The starting design is a 73-residue minibinder that lays its second helix across an HxlR-type helix-turn-helix protein from Actinomycetes, with its first helix touching one edge of the site.

Target sequence: MKRTSFAQWPCSIARTMDLLGDWWTPLVLREAFYGIRRFDEFQQELGIARNTLADRLRRLVGEGLLEKRAYQADPVRYDYVLTEKGTDFYGVLAAMSRWGDRWLAGEAGPPVTLHHETCGQDTHAEVVCAHCAGRLTGENTRARLGPGYPPKLADRPDVVRRFAAQEV

Starting binder: GERKFSTVDELYDYALEQNPAVKDYEDEFVDGLLLEKDLKKGLITESQALEAFKKIMKQMAKSNPSLAKIFGV

Computed backbone of the complex, before any changes:
């Protein structure tokens, strides 16, 4: 295996990418948000190899984003259903879609738009500050050490420079 | 004799071709795909994988006896 594991990195982005594993996993989640629940339907919509899909669904179930839910008892048959943890991933997909629509869509525009049922408008996701609702950008934010940063690593000179630096 | 398939995916396609009712047993084939992957990764032995495959096939044949010929159970 040549893939680096990010599971123990002090970085939530890296840990999320480690959980996802590859390109297929977020696309499987996307199909779940479209209401796909059956293995064969996932396979048909994605064109993914069966052994790969089985592994990605097992991973999503093992990480608690999907659960196998019996819909028939004899013989037992299962749906793959979004959990609360899995449902919370929607915002990540919506933000990814917004960036993709802006920079990767052709001249015809976004291939899919979001209709927000609450306000009745076609819209897109925005990433905003939880305190003031202002848009977050790279220019108006700065990363700082959080309470979950490993104490033994926080004193390393490179970590101190990264989170205390006001210059290069 | 036992049938000779290189992969669980090949077995599933063959079984579907022999009996359309096989499509109702997709969950069992998904379990087979995962066993195959675990075997390839060395997480289970060949003996463990074979025993587990046999249990799955016996379970399918018990649920729908028309599948018994396909799996030799």

In the binder's first helix, Asp9, Tyr12 and Asp13 gather around target Arg50. The second helix runs from the target's strand residues Arg77 and Tyr78, past Phe39, to the helix bearing Asn51, Ala54, Asp55 and Arg58. All structures and binding effects here are computed and have not been tested experimentally. Each mutant is compared with the parent sequence, meaning the best design so far.

Problem: Predict the outcome of D27F/E28D on complex formation with the target.

Solution: Complex formation is predicted to be strongly disfavoured. In the parent, binder Asp27 hydrogen-bonds to the backbone of target Tyr78, and binder Glu28 forms a salt bridge with target Arg77. A phenylalanine side chain cannot hydrogen-bond this way, and aspartate has less reach than glutamate. Either could matter, but the mutant cannot be placed reliably on the target.

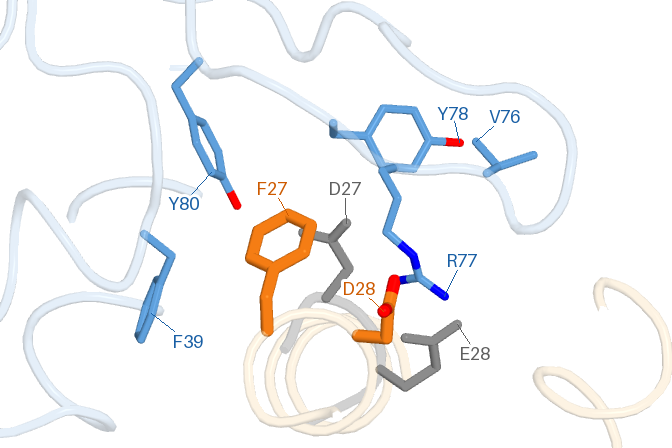
D27F/E28D laid onto the parent's pose near target Phe39, Arg77 and Tyr78, with old side chains gray, new ones orange and target residues blue. Only one of the repeated predictions is pictured each time, with dashes for its possible hydrogen bonds; some don't hold up in repeat predictions, and the text doesn't count them.

Problem: Would L16A/L34M disrupt binding to the target?

Solution: Yes, predicted binding is severely disrupted. Binder Leu16 only grazes target Arg50, while binder Leu34 rests against target Ala54 and Arg58. Alanine might weaken the binder's own packing, and flexible methionine might fit less well, but there is no dependable model of the complex to show which.

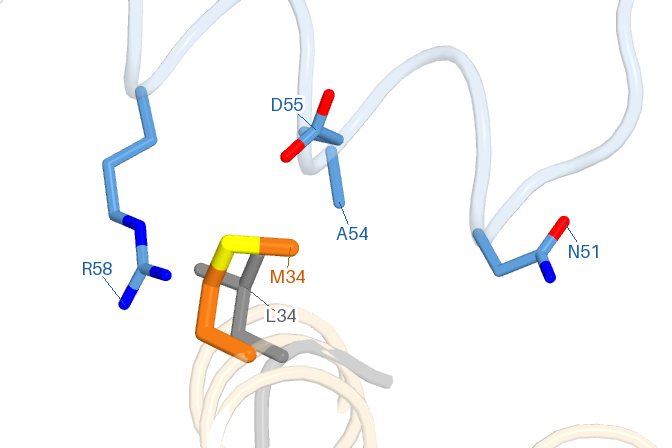
L34M beside target Asn51, Ala54, Asp55 and Arg58.

Problem: If L34V were made, would binding to the target suffer?

Solution: Yes, modelled binding suffers greatly. Valine still meets target Arg58 but loses leucine's contact with Ala54. Its shorter reach, and perhaps its lower preference for helices, may account for the loss.

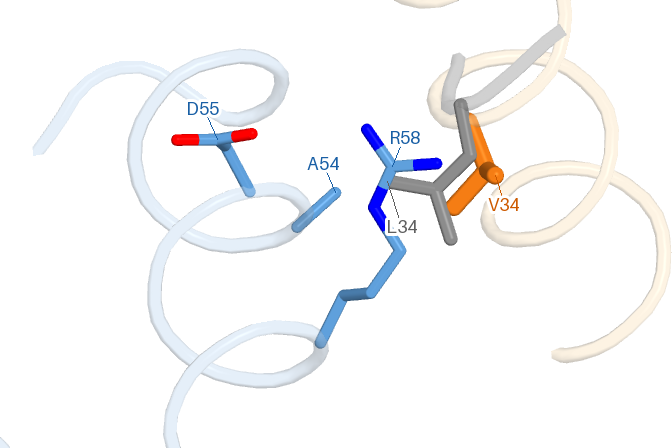
L34V beside target Ala54, Asp55 and Arg58.

Problem: Is the L33F mutant expected to keep, gain or lose binding?

Solution: It is expected to keep it. Binder Leu33 lies against target Arg50, Asn51 and Ala54, and phenylalanine exchanges Ala54 for Phe39. Other contacts appear, including a salt bridge from binder Lys23 to target Asp40, while binder Asp24 and Glu28 release target Arg77. Gains and losses may cancel, and the parent sequence stays.

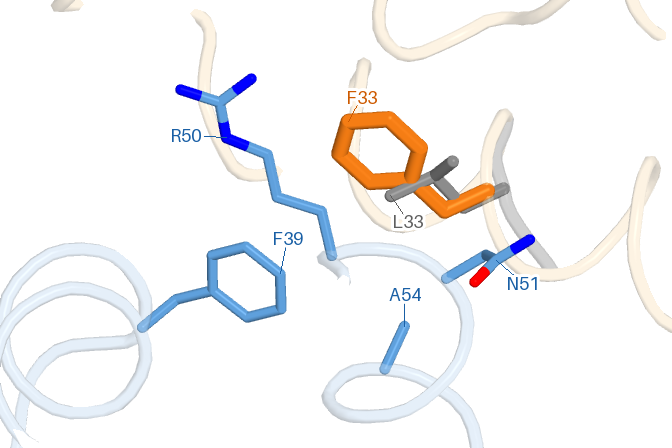
L33F among target Phe39, Arg50, Asn51 and Ala54.

Problem: Predict how K37R affects complex formation.

Solution: It is predicted to leave complex formation essentially unaffected. Binder Lys37 touches target Asp55 but sits near the like charge of target Arg56. Arginine adds a salt bridge to Asp55 yet remains close to Arg56, which may limit the benefit. The substitution is not kept.

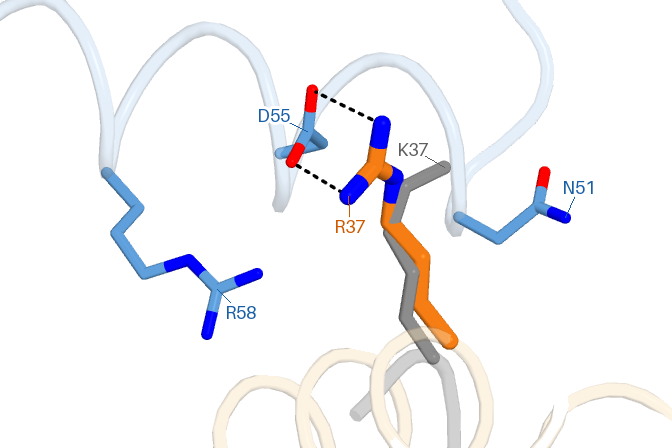
K37R near target Asn51, Asp55 and Arg58.

Problem: Would K37N disrupt binding to the target?

Solution: No, it enhances predicted binding. Asparagine keeps the contact with target Asp55 and hydrogen-bonds to both that residue and the backbone of target Asn51. The positive charge beside target Arg56 is gone, and binder Lys41 gains a salt bridge to Asp55. A short, neutral amide seems to suit this spot, and the mutant becomes the parent sequence.

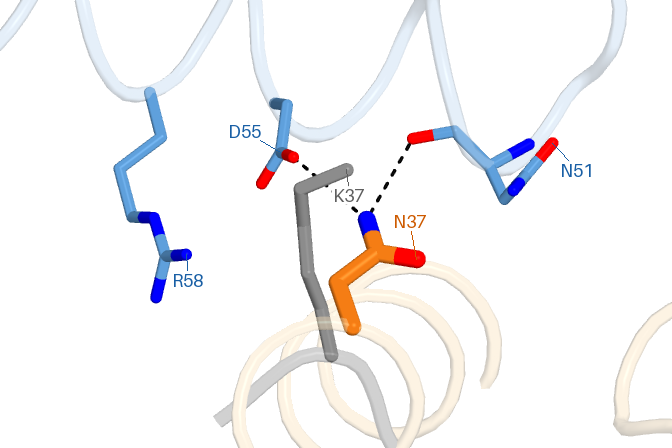
K37N near target Asn51, Asp55 and Arg58.

Problem: If D24N were made, would binding suffer?

Solution: No, computed binding holds steady. In the current parent, binder Asp24 leans on target Pro75, whereas Asn24 makes a backbone hydrogen bond to target Arg77. The charge here appears to matter little, and Asp24 stays.

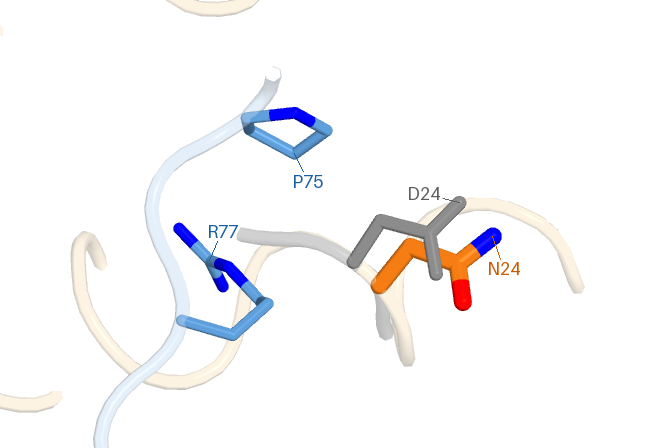
D24N beside target Pro75 and Arg77.

Problem: Should we expect D9Q/D38W to keep, gain or lose binding?

Solution: It is expected to lose binding by a wide margin. In the parent, binder Asp9 pairs with target Arg50, and binder Asp38 with target Arg58. Removing both charges while adding a bulky ring plausibly explains why no trustworthy pose emerges, though this mutant cannot apportion the blame.

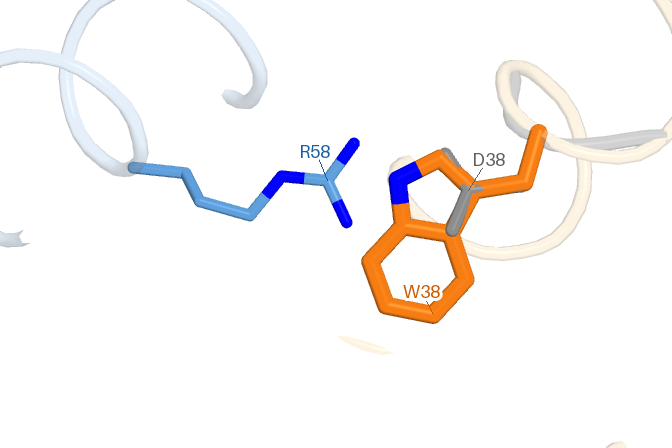
D38W near target Arg58, with the mutant laid onto the parent's pose.

Problem: Predict the outcome of D27I/L33Y/N37T on complex formation.

Solution: Complex formation is predicted to be heavily disfavoured. An isoleucine side chain cannot replace binder Asp27's hydrogen bond to target Tyr78, and threonine may be too short for binder Asn37's bonds to target Asn51 and Asp55. Tyrosine also adds bulk where binder Leu33 meets target Arg50. These remain possibilities, because the mutant's placement is uncertain.

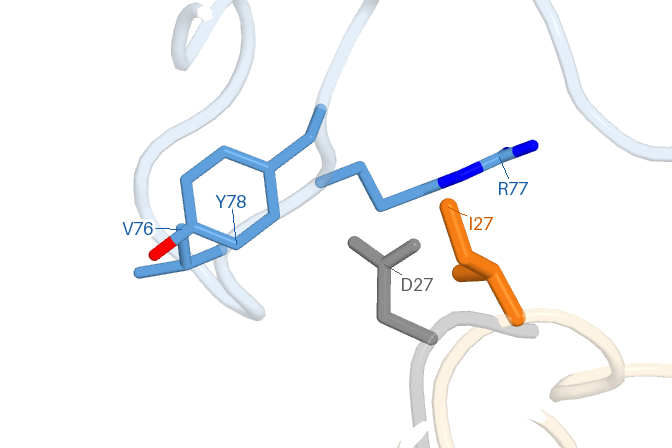
D27I near target Val76, Arg77 and Tyr78, with the mutant laid onto the parent's pose.

Problem: Would D27L/L34V/K40R disrupt binding?

Solution: Yes, modelled binding is badly disrupted, and no reliable arrangement of the complex is found. Binder Lys40 has no lasting contact with the target, but L34V is already costly alone in the starting design. Leucine at binder position 27 probably adds to the damage by giving up the hydrogen bond to target Tyr78.

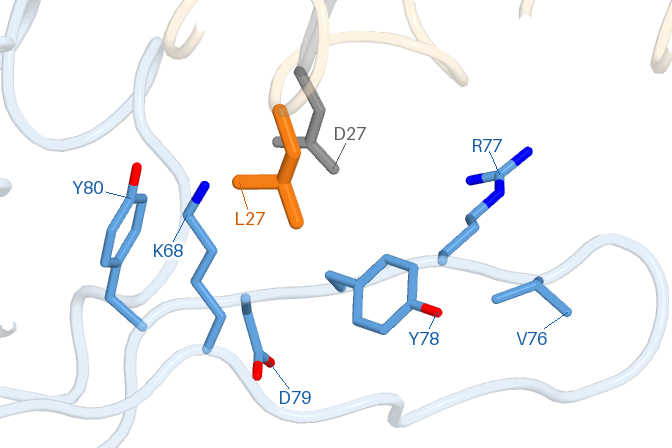
D27L beside target Val76, Arg77, Tyr78 and their neighbours.

Problem: If L34D were made, would binding to the target suffer?

Solution: No, it is predicted to hold steady. Binder Leu34 now touches target Ala54, Asp55 and Arg58. Aspartate retains only Arg58 but forms a salt bridge with it, which may compensate in a way valine cannot. Elsewhere, binder Asn37 loses target Asp55, while binder Glu26 gains a hydrogen bond to the backbone of target Phe39. Leu34 is retained.

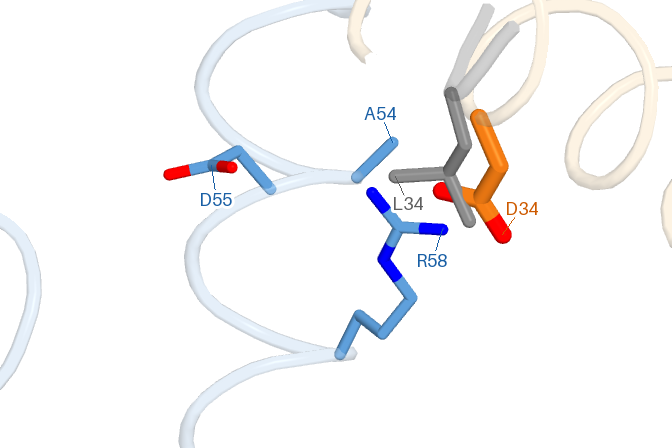
L34D beside target Ala54, Asp55 and Arg58.

Problem: Is E26A/D27G/M57L expected to keep, gain or lose binding?

Solution: It is expected to lose some binding. Binder Glu26 lies against target Phe39 and Asp40 and hydrogen-bonds to the Asp40 backbone, whereas alanine merely brushes Asp40. Glycine gives up binder Asp27's hold on target Arg77 and Tyr78 and may loosen the helix. Binder position 57 makes no steady contact either way, so the first two substitutions are the likelier causes.

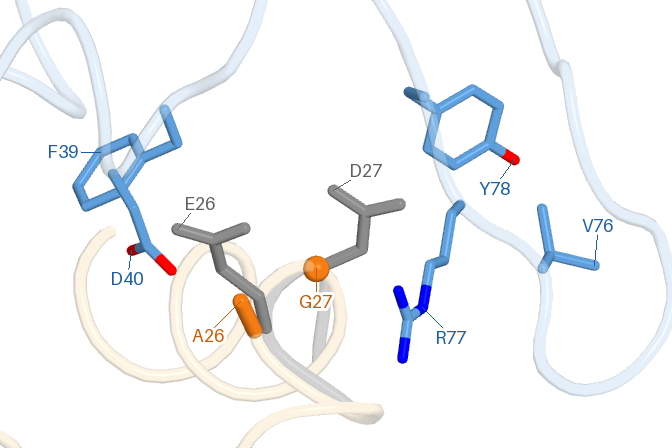
E26A/D27G near target Phe39, Asp40, Arg77 and Tyr78.

Problem: Predict the effect of E28D/M57L on complex formation.

Solution: Complex formation is predicted to be favoured. In this parent, binder Glu28 has no persistent target contact, and aspartate only skims target Pro75. Binder position 57 stays off the interface. The contacts do not explain the gain, and neither substitution can claim it alone. Both enter the parent sequence.

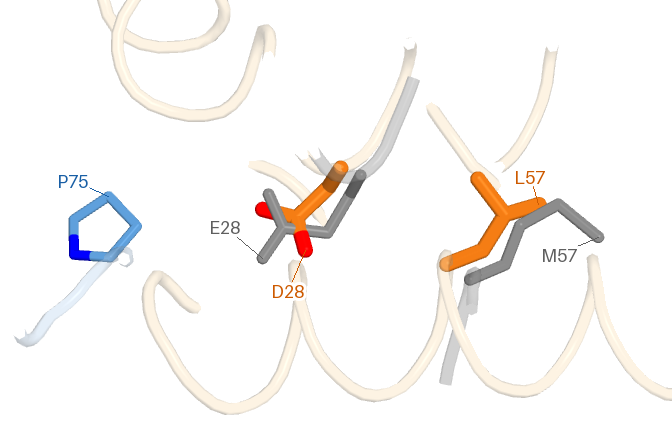
E28D/M57L shown with target Pro75.

Problem: Would D9A disrupt binding to the target?

Solution: No, computed binding looks undisturbed. Target Arg50 loses its salt bridge with binder Asp9 and its packing with binder Tyr12. New contacts may offset this, as binder Leu33 reaches target Phe39, and both the Leu33 backbone and binder Glu36 hydrogen-bond to target Asn51. The parent keeps Asp9.

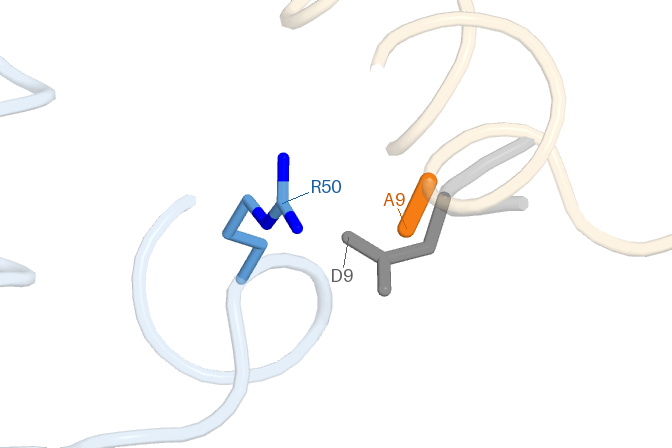
D9A beside target Arg50.

Problem: If E26A/L33F/Q59R were made, would binding suffer?

Solution: No, predicted binding actually improves. Binder Phe33 adds target Phe39 to leucine's contacts with Arg50 and Asn51. Alanine sheds binder Glu26's contacts, including a salt bridge to target Arg77, but also removes a negative charge beside target Asp40. Binder position 59 has no steady partner on the target before or after. Since L33F alone is neutral in the starting design, the gain may depend on the combination or on the newer parent. All three substitutions carry forward.

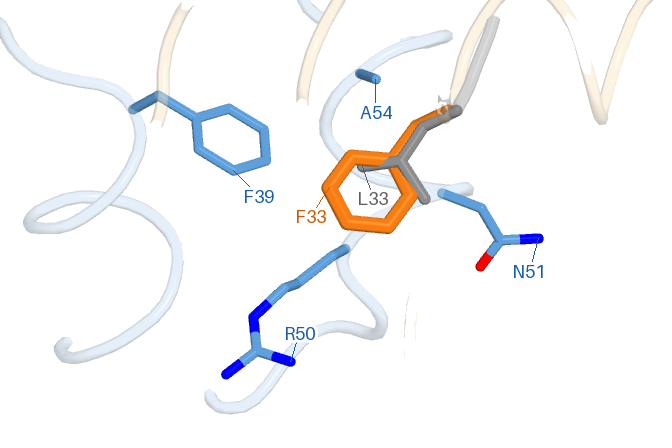
L33F among target Phe39, Arg50, Asn51 and Ala54.

Problem: Is D38W on its own expected to keep, gain or lose binding?

Solution: It is expected to lose some binding. Tryptophan lies against target Arg58 but cannot reproduce binder Asp38's salt bridge, and binder Asn37 loses its grip on target Asp55. Binder Lys41 no longer sits near the like charge of Arg58, but that relief is apparently too small. Asp38 stays.

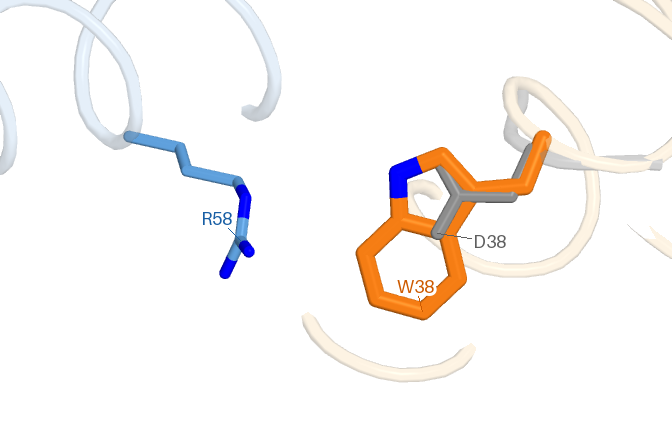
D38W beside target Arg58.

The best design overall carries E26A/E28D/L33F/K37N/M57L/Q59R. It is predicted to bind far better than the starting design, and its interface is modelled with confidence.

Final binder: GERKFSTVDELYDYALEQNPAVKDYADDFVDGFLLENDLKKGLITESQALEAFKKILKRMAKSNPSLAKIFGV

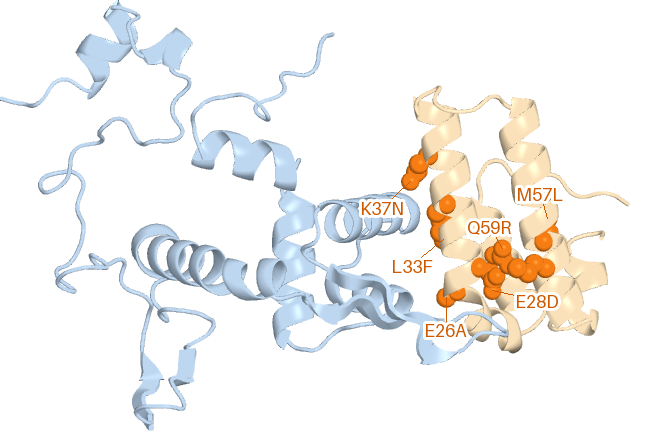
The whole final complex, with the target pale blue, the binder pale orange and side chains that differ from the start as orange spheres.

Against this arginine-rich site, the predictions favour a binder with acidic side chains around a hydrophobic centre. Binder Asp27 pairs with target Arg77 and bonds to the Tyr78 backbone, while binder Asp38 pairs with target Arg58. Binder Asp9, Tyr12 and Asp13 surround target Arg50, although Asp9 appears dispensable. In the centre, binder Val30 and Phe33 cover target Phe39, with leucine also serviceable at position 33. The clearest single gain comes from a neutral amide at binder position 37, which hydrogen-bonds to target Asn51 and Asp55 and fares better than a positive charge near target Arg56.

Binder position 34 accepts leucine for packing or aspartate for pairing with target Arg58, but the predictions argue against valine there, and against tryptophan at position 38. They also favour leaving Asp27 in place, since every mutant that replaces it fares worse, although none changes it alone.